# Designing a minibinder against 2-iminobutanoate/2-iminopropanoate deaminase

A proline, the second of a back-to-back pair, sits in a loop near the start of 2-iminobutanoate/2-iminopropanoate deaminase. Its rigid ring offers a small nonpolar surface among backbone groups available for hydrogen bonding. This loop and the strand leading into it form much of the site for a 93-residue helical minibinder. All structures and binding outcomes here are computed, and none is measured in the lab.

Target: MPKQVINPPTVHTPIGRGYAHAVRVGNTVYIAGQVALDAQGNLVGKGDIRAQTEQVFRNLQAVLEACGGSLRDLVKITVYLVRAEDIPTFREVRSRYLPQEPPASTLVVISRLASPDFLVEVEGIAVIGG

Starting binder: SEEEEEERRKRRAIRNLIRILRNILKKGSISEKAYEEFQLNSQIFGKVDKKLAAAIYRLVVKIYQRGGEKGLSDEERKELEEFIKELEEILKQ

Modelled complex:
Amino acid sequence: MPKQVINPPTVHTPIGRGYAHAVRVGNTVYIAGQVALDAQGNLVGKGDIRAQTEQVFRNLQAVLEACGGSLRDLVKITVYLVRAEDIPTFREVRSRYLPQEPPASTLVVISRLASPDFLVEVEGIAVIGG
Amino acid sequence: SEEEEEERRKRRAIRNLIRILRNILKKGSISEKAYEEFQLNSQIFGKVDKKLAAAIYRLVVKIYQRGGEKGLSDEERKELEEFIKELEEILKQ
Repeated sequence: MPKQVINPPTVHTPIGRGYAHAVRVGNTVYIAGQVALDAQGNLVGKGDIRAQTEQVFRNLQAVLEACGGSLRDLVKITVYLVRAEDIPTFREVRSRYLPQEPPASTLVVISRLASPDFLVEVEGIAVIGG
Repeated sequence: SEEEEEERRKRRAIRNLIRILRNILKKGSISEKAYEEFQLNSQIFGKVDKKLAAAIYRLVVKIYQRGGEKGLSDEERKELEEFIKELEEILKQ
């Protein structure tokens, strides 16, 4: 099946940086890790895990909407945090964005993300349509 | 200046989008090469009008995913024509 690159204008641009926000193969969408950047590339919520997590879910939603889907179509997420004390806040925000039929989930705490300003990154897999 | 350069880039992106959408109307589909070009110009245009850019993007993604089968529906043709008109209005500003 041919792959389809999806880089919606509603999230920060990856063009020229060697990755796509999502790649679709058939009904399966592979979603690059989303970080707390708005569509203009500005950090949202410096030092603030709640604000950063909300922006990450908004970015996931924007990517999925560009594919004709929604957060409901997520079947798997992988969550990267850098501070273990942020787990409860992350879970609270996640429950608001993914209230029913949650995806399969992995959550890990790692030493750092690509920028020291990023407290959270979430990648995912969605199945849309069919 | 940087402001003038960015304005030129934004206007060029709009002209490129109009050309790409007209070619979709003419051919009933979008090639892989045109889709790659569309992606670049859509990102730039998103800085001008985020809502319109998102609406155009979603339609073109749907058309590309379909791969040319069945051609364009009447509704899709109407949407493309309206988007072209909206883009042309922005260029007049």

At the outset, the binder's helix 2 follows the target's strand and loop with Y35, Q39 and Q43. From helix 3, K50, A53 and Y57 meet the loop, while V61, Y64 and Q65 reach target Q4 and R24. Each step makes one or more replacements in the incumbent, the best design so far, and is compared with it.

## Helix 3 beside the target's loop and helix

Step 1. What does A54Y do in the binder's helix 3?

Prediction: Computed binding goes down. The alanine only grazes target P9 and T10, and with tyrosine the calculation cannot place the binder reliably. A large ring may not fit this close to the loop, though there are no dependable new contacts to confirm that. A54 stays.

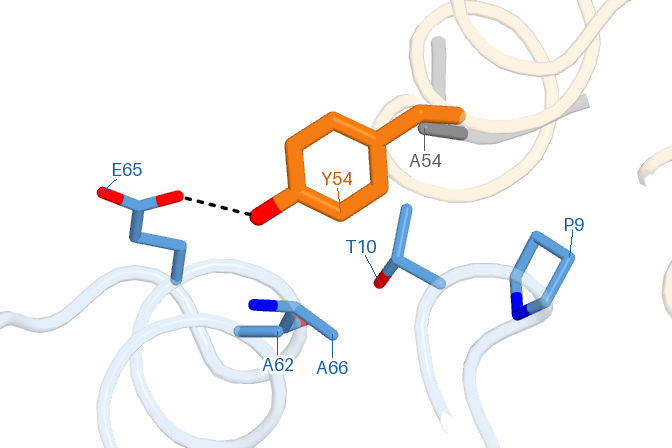
Binder replacement A54Y beside target P9, T10 and A66, with the old side chain in gray, the new one in orange and target residues in blue. Dashes in these pictures mark polar contacts in a single prediction; the discussion ignores those that don't recur across predictions.

Step 2. How does R58L, one turn farther along, fare?

Prediction: It is disfavored by the calculation. Binder R58 makes only glancing contact with target E65, A66 and G68, at the end of a helix. The leucine variant has no trustworthy bound arrangement, and such faint starting contacts do not explain the loss. R58 is kept.

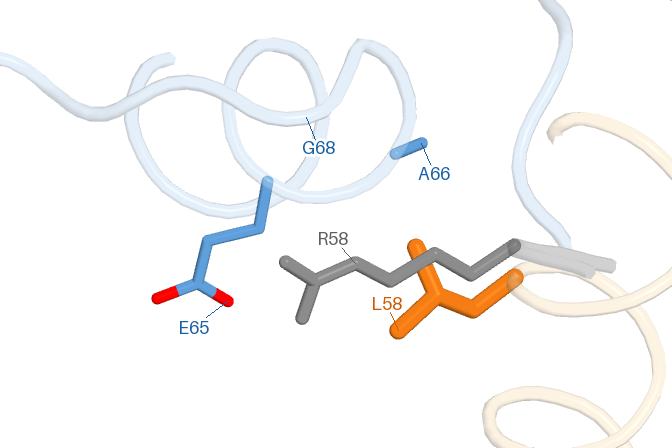
R58L on the binder, with target E65, A66 and G68.

## The target strands at Q4 and R24

Step 3. What happens when the binder takes Y64D and Q65R together?

Prediction: The pair is predicted to boost binding greatly. Binder Y64 rests against target Q4, whereas D64 forms a hydrogen bond with it, a natural pairing of carboxylate and amide. Binder R65 lies against target R24, as Q65 does, and adds hydrogen bonds to target N27 and the backbone of G130.

These polar contacts may outweigh the cost of bringing positive charges together, but this step cannot divide the credit between the replacements. Both enter the incumbent.

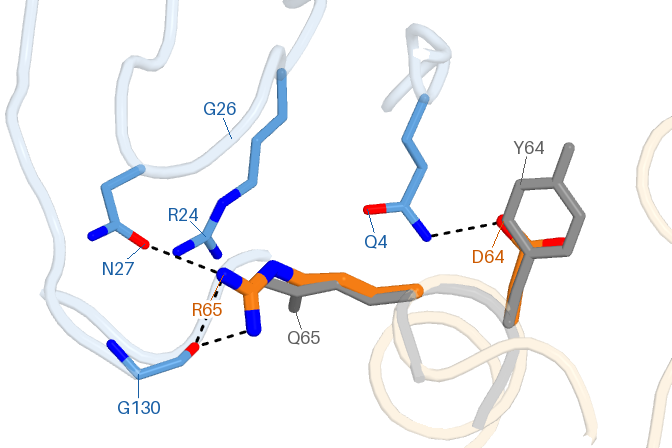
Binder Y64D and Q65R, with target Q4, R24, N27 and G130.

Step 4. What about L40K in helix 2 with V61N in helix 3?

Prediction: Together they are predicted to weaken binding. Binder L40 leans on target I15, which lysine only brushes. Binder N61 keeps the valine's backbone hydrogen bond to target Q4 and adds another through its side chain, while trading contact with target I6 for C67. Lost nonpolar contact may cost more than the added bond returns, though either replacement could be responsible. Neither is kept.

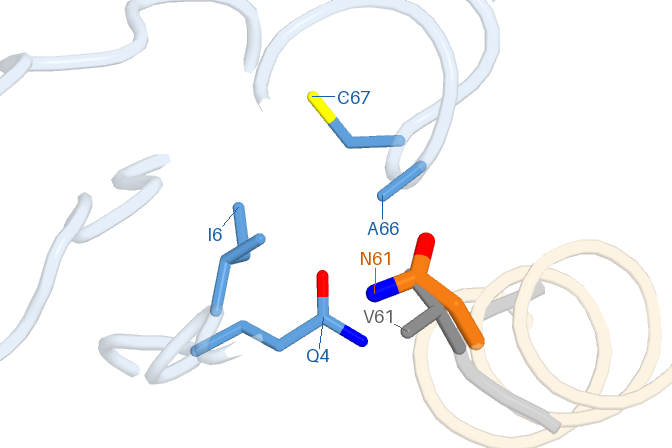
Binder V61N among target Q4, I6, A66 and C67.

## Helix 2 along target V5 to I15

Step 5. How does the binder respond to Q39N with L40K?

Prediction: Computed binding is essentially unchanged. Binder Q39 lies against target V5 and hydrogen-bonds to the backbone of V5 and N7. Asparagine, one carbon shorter, hardly reaches them. Binder K40, meanwhile, has no consistent partner in place of the leucine's contact with target I15. Those contacts appear dispensable in this setting, but nothing is gained and the incumbent stands.

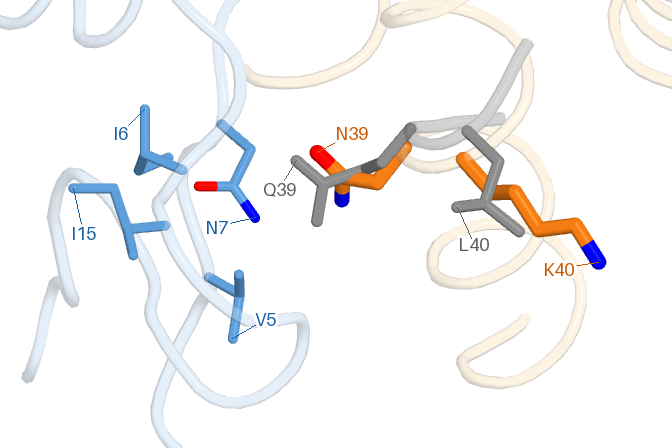
Binder Q39N and L40K, with target V5, N7 and I15.

## The proline pair and the R24 patch

Step 6. What comes of combining Y57L and R65M in the binder?

Prediction: The combination is predicted to impair binding severely. Binder Y57 spreads over target N7, P8, P9 and A66 and hydrogen-bonds to the backbone of N7. Leucine has neither the flat ring that suits prolines nor the hydroxyl. Methionine likewise cannot reproduce the hydrogen bonds from binder R65 to target N27 and G130.

The variant's position on the target is too uncertain to read new contacts from, and the loss cannot be assigned to one replacement. Both are dropped.

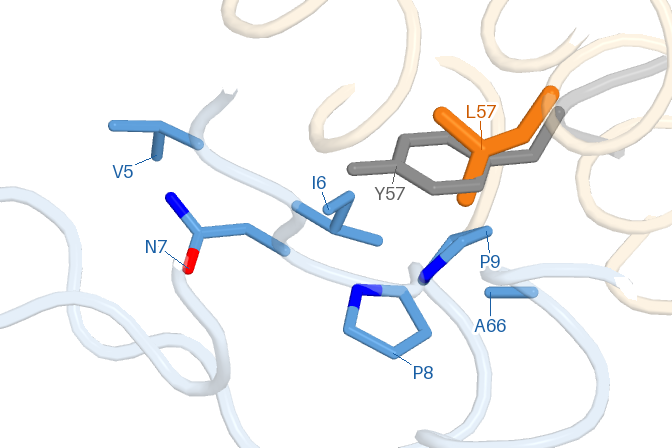
Binder Y57L, with target N7, P8, P9 and A66.

Step 7. What if L40K is paired with R65Q, restoring the binder's original glutamine?

Prediction: Computed binding holds about level. Binder K40 gives up the leucine's contact with target I15 and sits near the positive charge of target R17. Binder Q65 loses the bonds to target N27 and G130, but hydrogen-bonds to R24 and stays against it without charge repulsion.

Position 65 therefore seems to accept either polar residue. That hints that D64 supplies much of the gain in step 3, although the accompanying L40K clouds the comparison. The incumbent keeps L40 and R65.

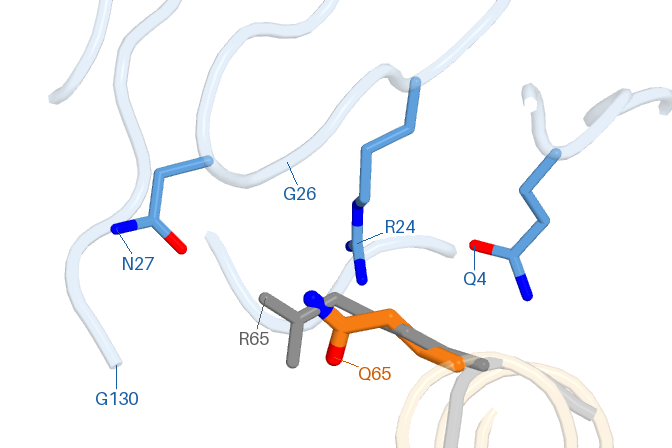
Binder R65Q, with target R24, N27 and G130.

## The target loop from N7 to T13

Step 8. What is the effect of Q43R in the binder's helix 2?

Prediction: It is predicted to strengthen binding. Binder Q43 hydrogen-bonds to target T13 and the backbone of N7 and P8, and rests on T13 and I15. Arginine bonds to the backbone of P8 and V11 and still lies against T13. Its guanidinium group is well suited to a loop's backbone carbonyls, which may explain the gain.

The improvement comes even though binder Q39 loses its bond to target V5 and binder L40 loses touch with target I15. R43 is carried forward.

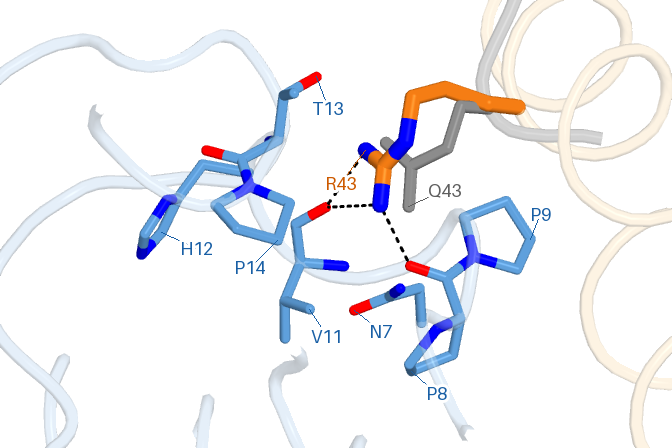
Binder Q43R beside target N7, P8, V11 and T13.

Step 9. And K50I, in the binder's helix 3?

Prediction: Computed binding goes up. Lysine and isoleucine both sit against target T10, so the contacts alone do not account for the difference. A compact, branched hydrocarbon may fit the threonine's methyl group better than a flexible, charged chain does. I50 joins the incumbent.

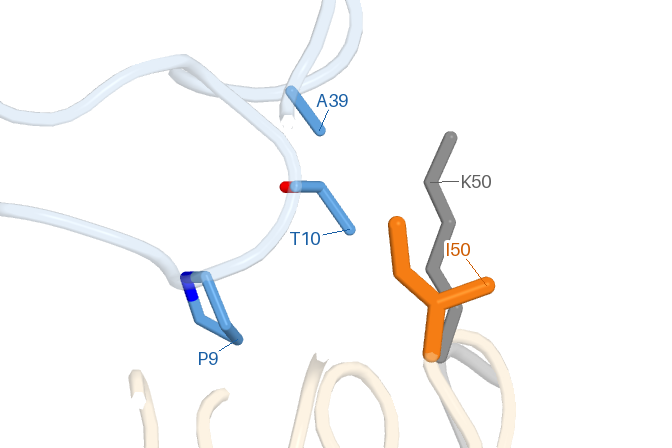
Binder K50I, with target P9, T10 and A39.

Step 10. How does the binder do with I50Y and Y57L at once?

Prediction: This pair is predicted to diminish binding sharply. It removes the isoleucine next to target T10, along with the tyrosine that covers target P8 and P9 and bonds to the N7 backbone. No convincing complex emerges. Y57L is shared with the large loss in step 6, which casts suspicion on it, but a bulky ring at position 50 could also contribute. The incumbent is unchanged.

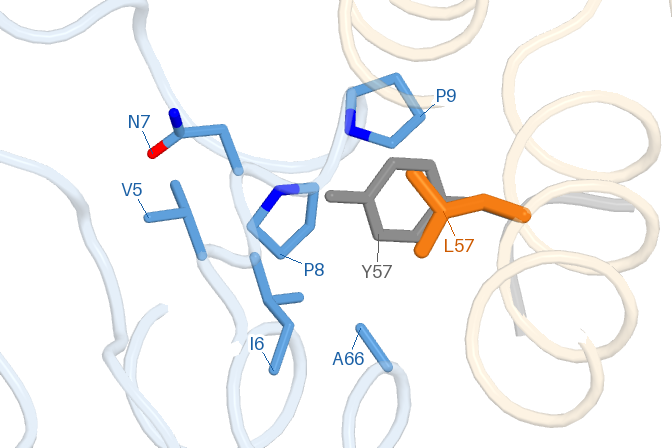
Binder Y57L near target N7, P8, P9 and A66.

Step 11. What does the reversal R43Q do to the binder?

Prediction: The reversal is disfavored by the calculation. In this incumbent, binder R43 bonds to the backbone of target N7, P8 and V11. Glutamine keeps N7 and P8, loses V11, and regains a bond to T13 and contact with I15. Binder Q39 and L40 also settle back against target V5 and I15, respectively.

As in step 8, the arrangement that reaches the V11 backbone comes out ahead, suggesting that it matters more than the surrounding contacts. R43 remains.

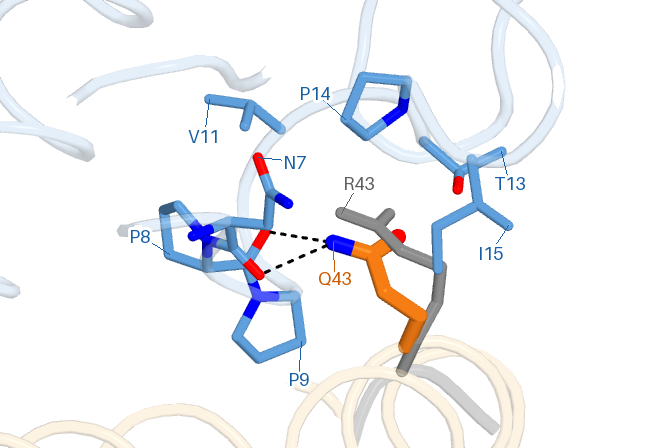
Binder R43Q, with target N7, P8, V11, T13 and I15.

## The end of the target helix

Step 12. What does R58M change for the binder?

Prediction: It leaves computed binding about where it is. Methionine skims target E65 and A66 much as arginine does, without reaching G68. A positive charge thus seems unnecessary here. Given the loss with leucine in step 2, a long, flexible chain may be what suits the position, although the incumbents differ. R58 stays.

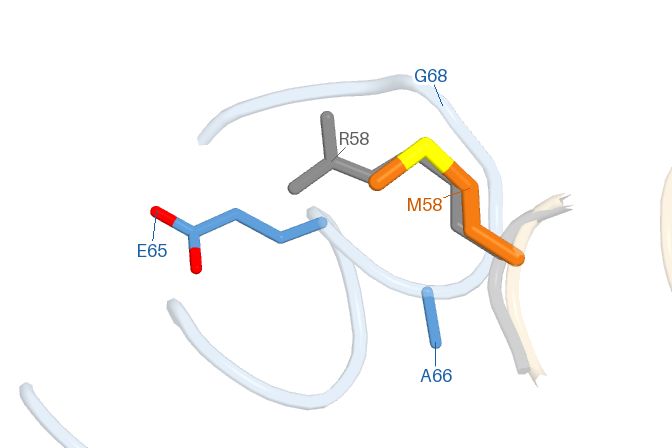
Binder R58M, with target E65, A66 and G68.

## Around target P9, T10 and Q4

Step 13. Where do I50L and Y57T leave the binder?

Prediction: They are predicted to impair binding. Binder L50 keeps contact with target T10 and adds P9. Binder T57 still meets target P8 and P9, but loses the tyrosine's contacts with N7 and A66, including the backbone hydrogen bond. Farther off, binder R65 loses its bond to target G130. Threonine is probably too short to fill the tyrosine's role, though the leucine may share the blame. Neither is adopted.

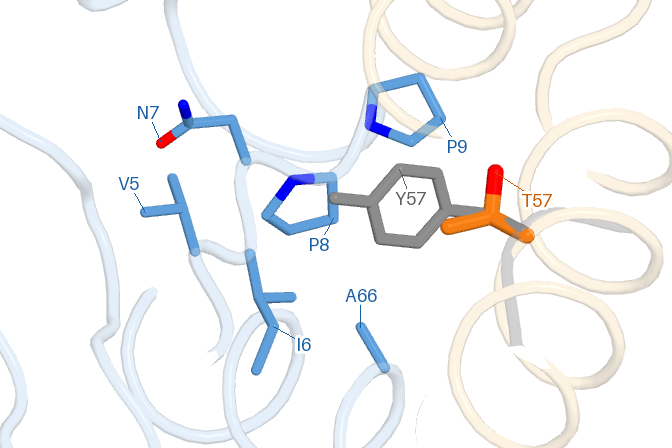
Binder Y57T, with target N7, P8, P9 and A66.

Step 14. What follows when I50L is paired with V61Q?

Prediction: Computed binding goes down. Binder L50 again adds target P9 to its contact with T10. Binder Q61 preserves the backbone hydrogen bond to target Q4 and comes to rest against Q4 and I6. The added contacts do not explain the decline. An amide may be a poor match beside target I6, which would also fit step 4, but neither step isolates position 61. I50 and V61 are retained.

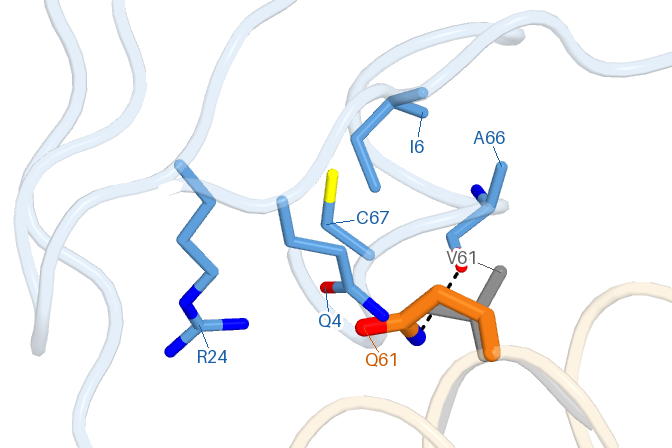
Binder V61Q, with target Q4, I6 and R24.

Step 15. How does I50H fare in the binder?

Prediction: Histidine is predicted to weaken binding. It lies against target T10 just as isoleucine does, so any explanation rests on chemistry. A flat, polar ring may suit that spot less well than a branched aliphatic chain, in keeping with the preference for isoleucine over lysine. I50 stays.

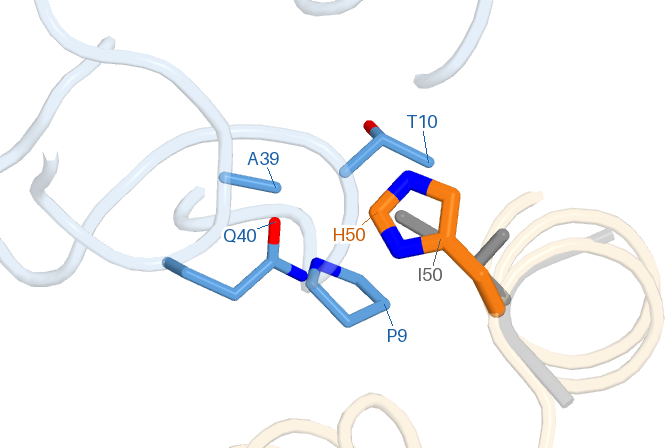
Binder I50H, with target P9, T10 and A39.

Step 16. What does S42A do in the binder's helix 2?

Prediction: The calculation shows no real preference. Serine and alanine both sit at the fringe of target P9, and the serine's hydroxyl makes no hydrogen bond to the target, so there seems little to lose by removing it. The incumbent keeps S42.

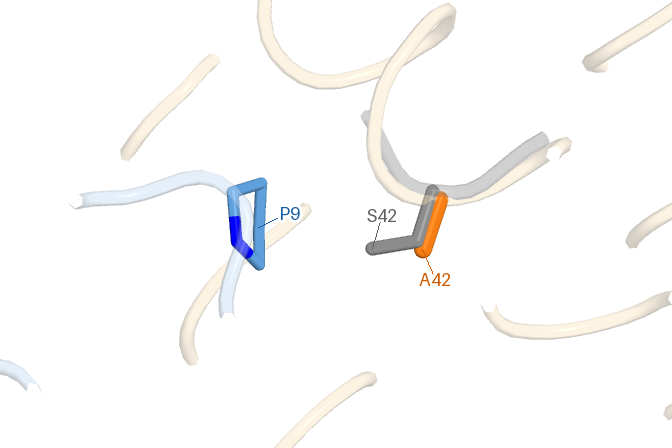
Binder S42A beside target P9.

## The whole interface

The best design carries Q43R, K50I, Y64D and Q65R. It is predicted to bind far more strongly than the starting design, and its interface is modelled with confidence.

Final binder: SEEEEEERRKRRAIRNLIRILRNILKKGSISEKAYEEFQLNSRIFGKVDIKLAAAIYRLVVKIDRRGGEKGLSDEERKELEEFIKELEEILKQ

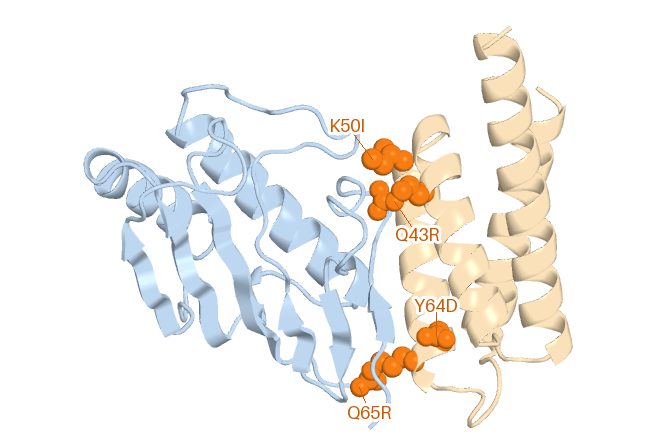
The final complex, with the target in pale blue, the binder in pale orange and the side chains that differ from the start as orange spheres.

Along the target's loop, the predictions favor arginine at binder position 43 to hydrogen-bond with the backbone of N7, P8 and V11, and isoleucine at 50 against T10. Each is supported by single replacements. They also favor keeping binder Y57 across the target's proline pair and A66: every variant without it fares worse, although each carries a second change.

At the target's strands, the favored arrangement has binder D64 bonding to Q4, with a long polar residue at 65, arginine or glutamine, beside R24. Binder V61 bonds to Q4 through its backbone. Binder Y35, against target Q4 and V5, and A53, against target P9, complete the interface but are never varied.

Binder positions 39, 40 and 42 appear tolerant of the replacements tried, and 58 accepts methionine. The predictions argue against tyrosine at 54, leucine at 58, and lysine or histidine at 50, and more tentatively against smaller residues at 57 or amides at 61.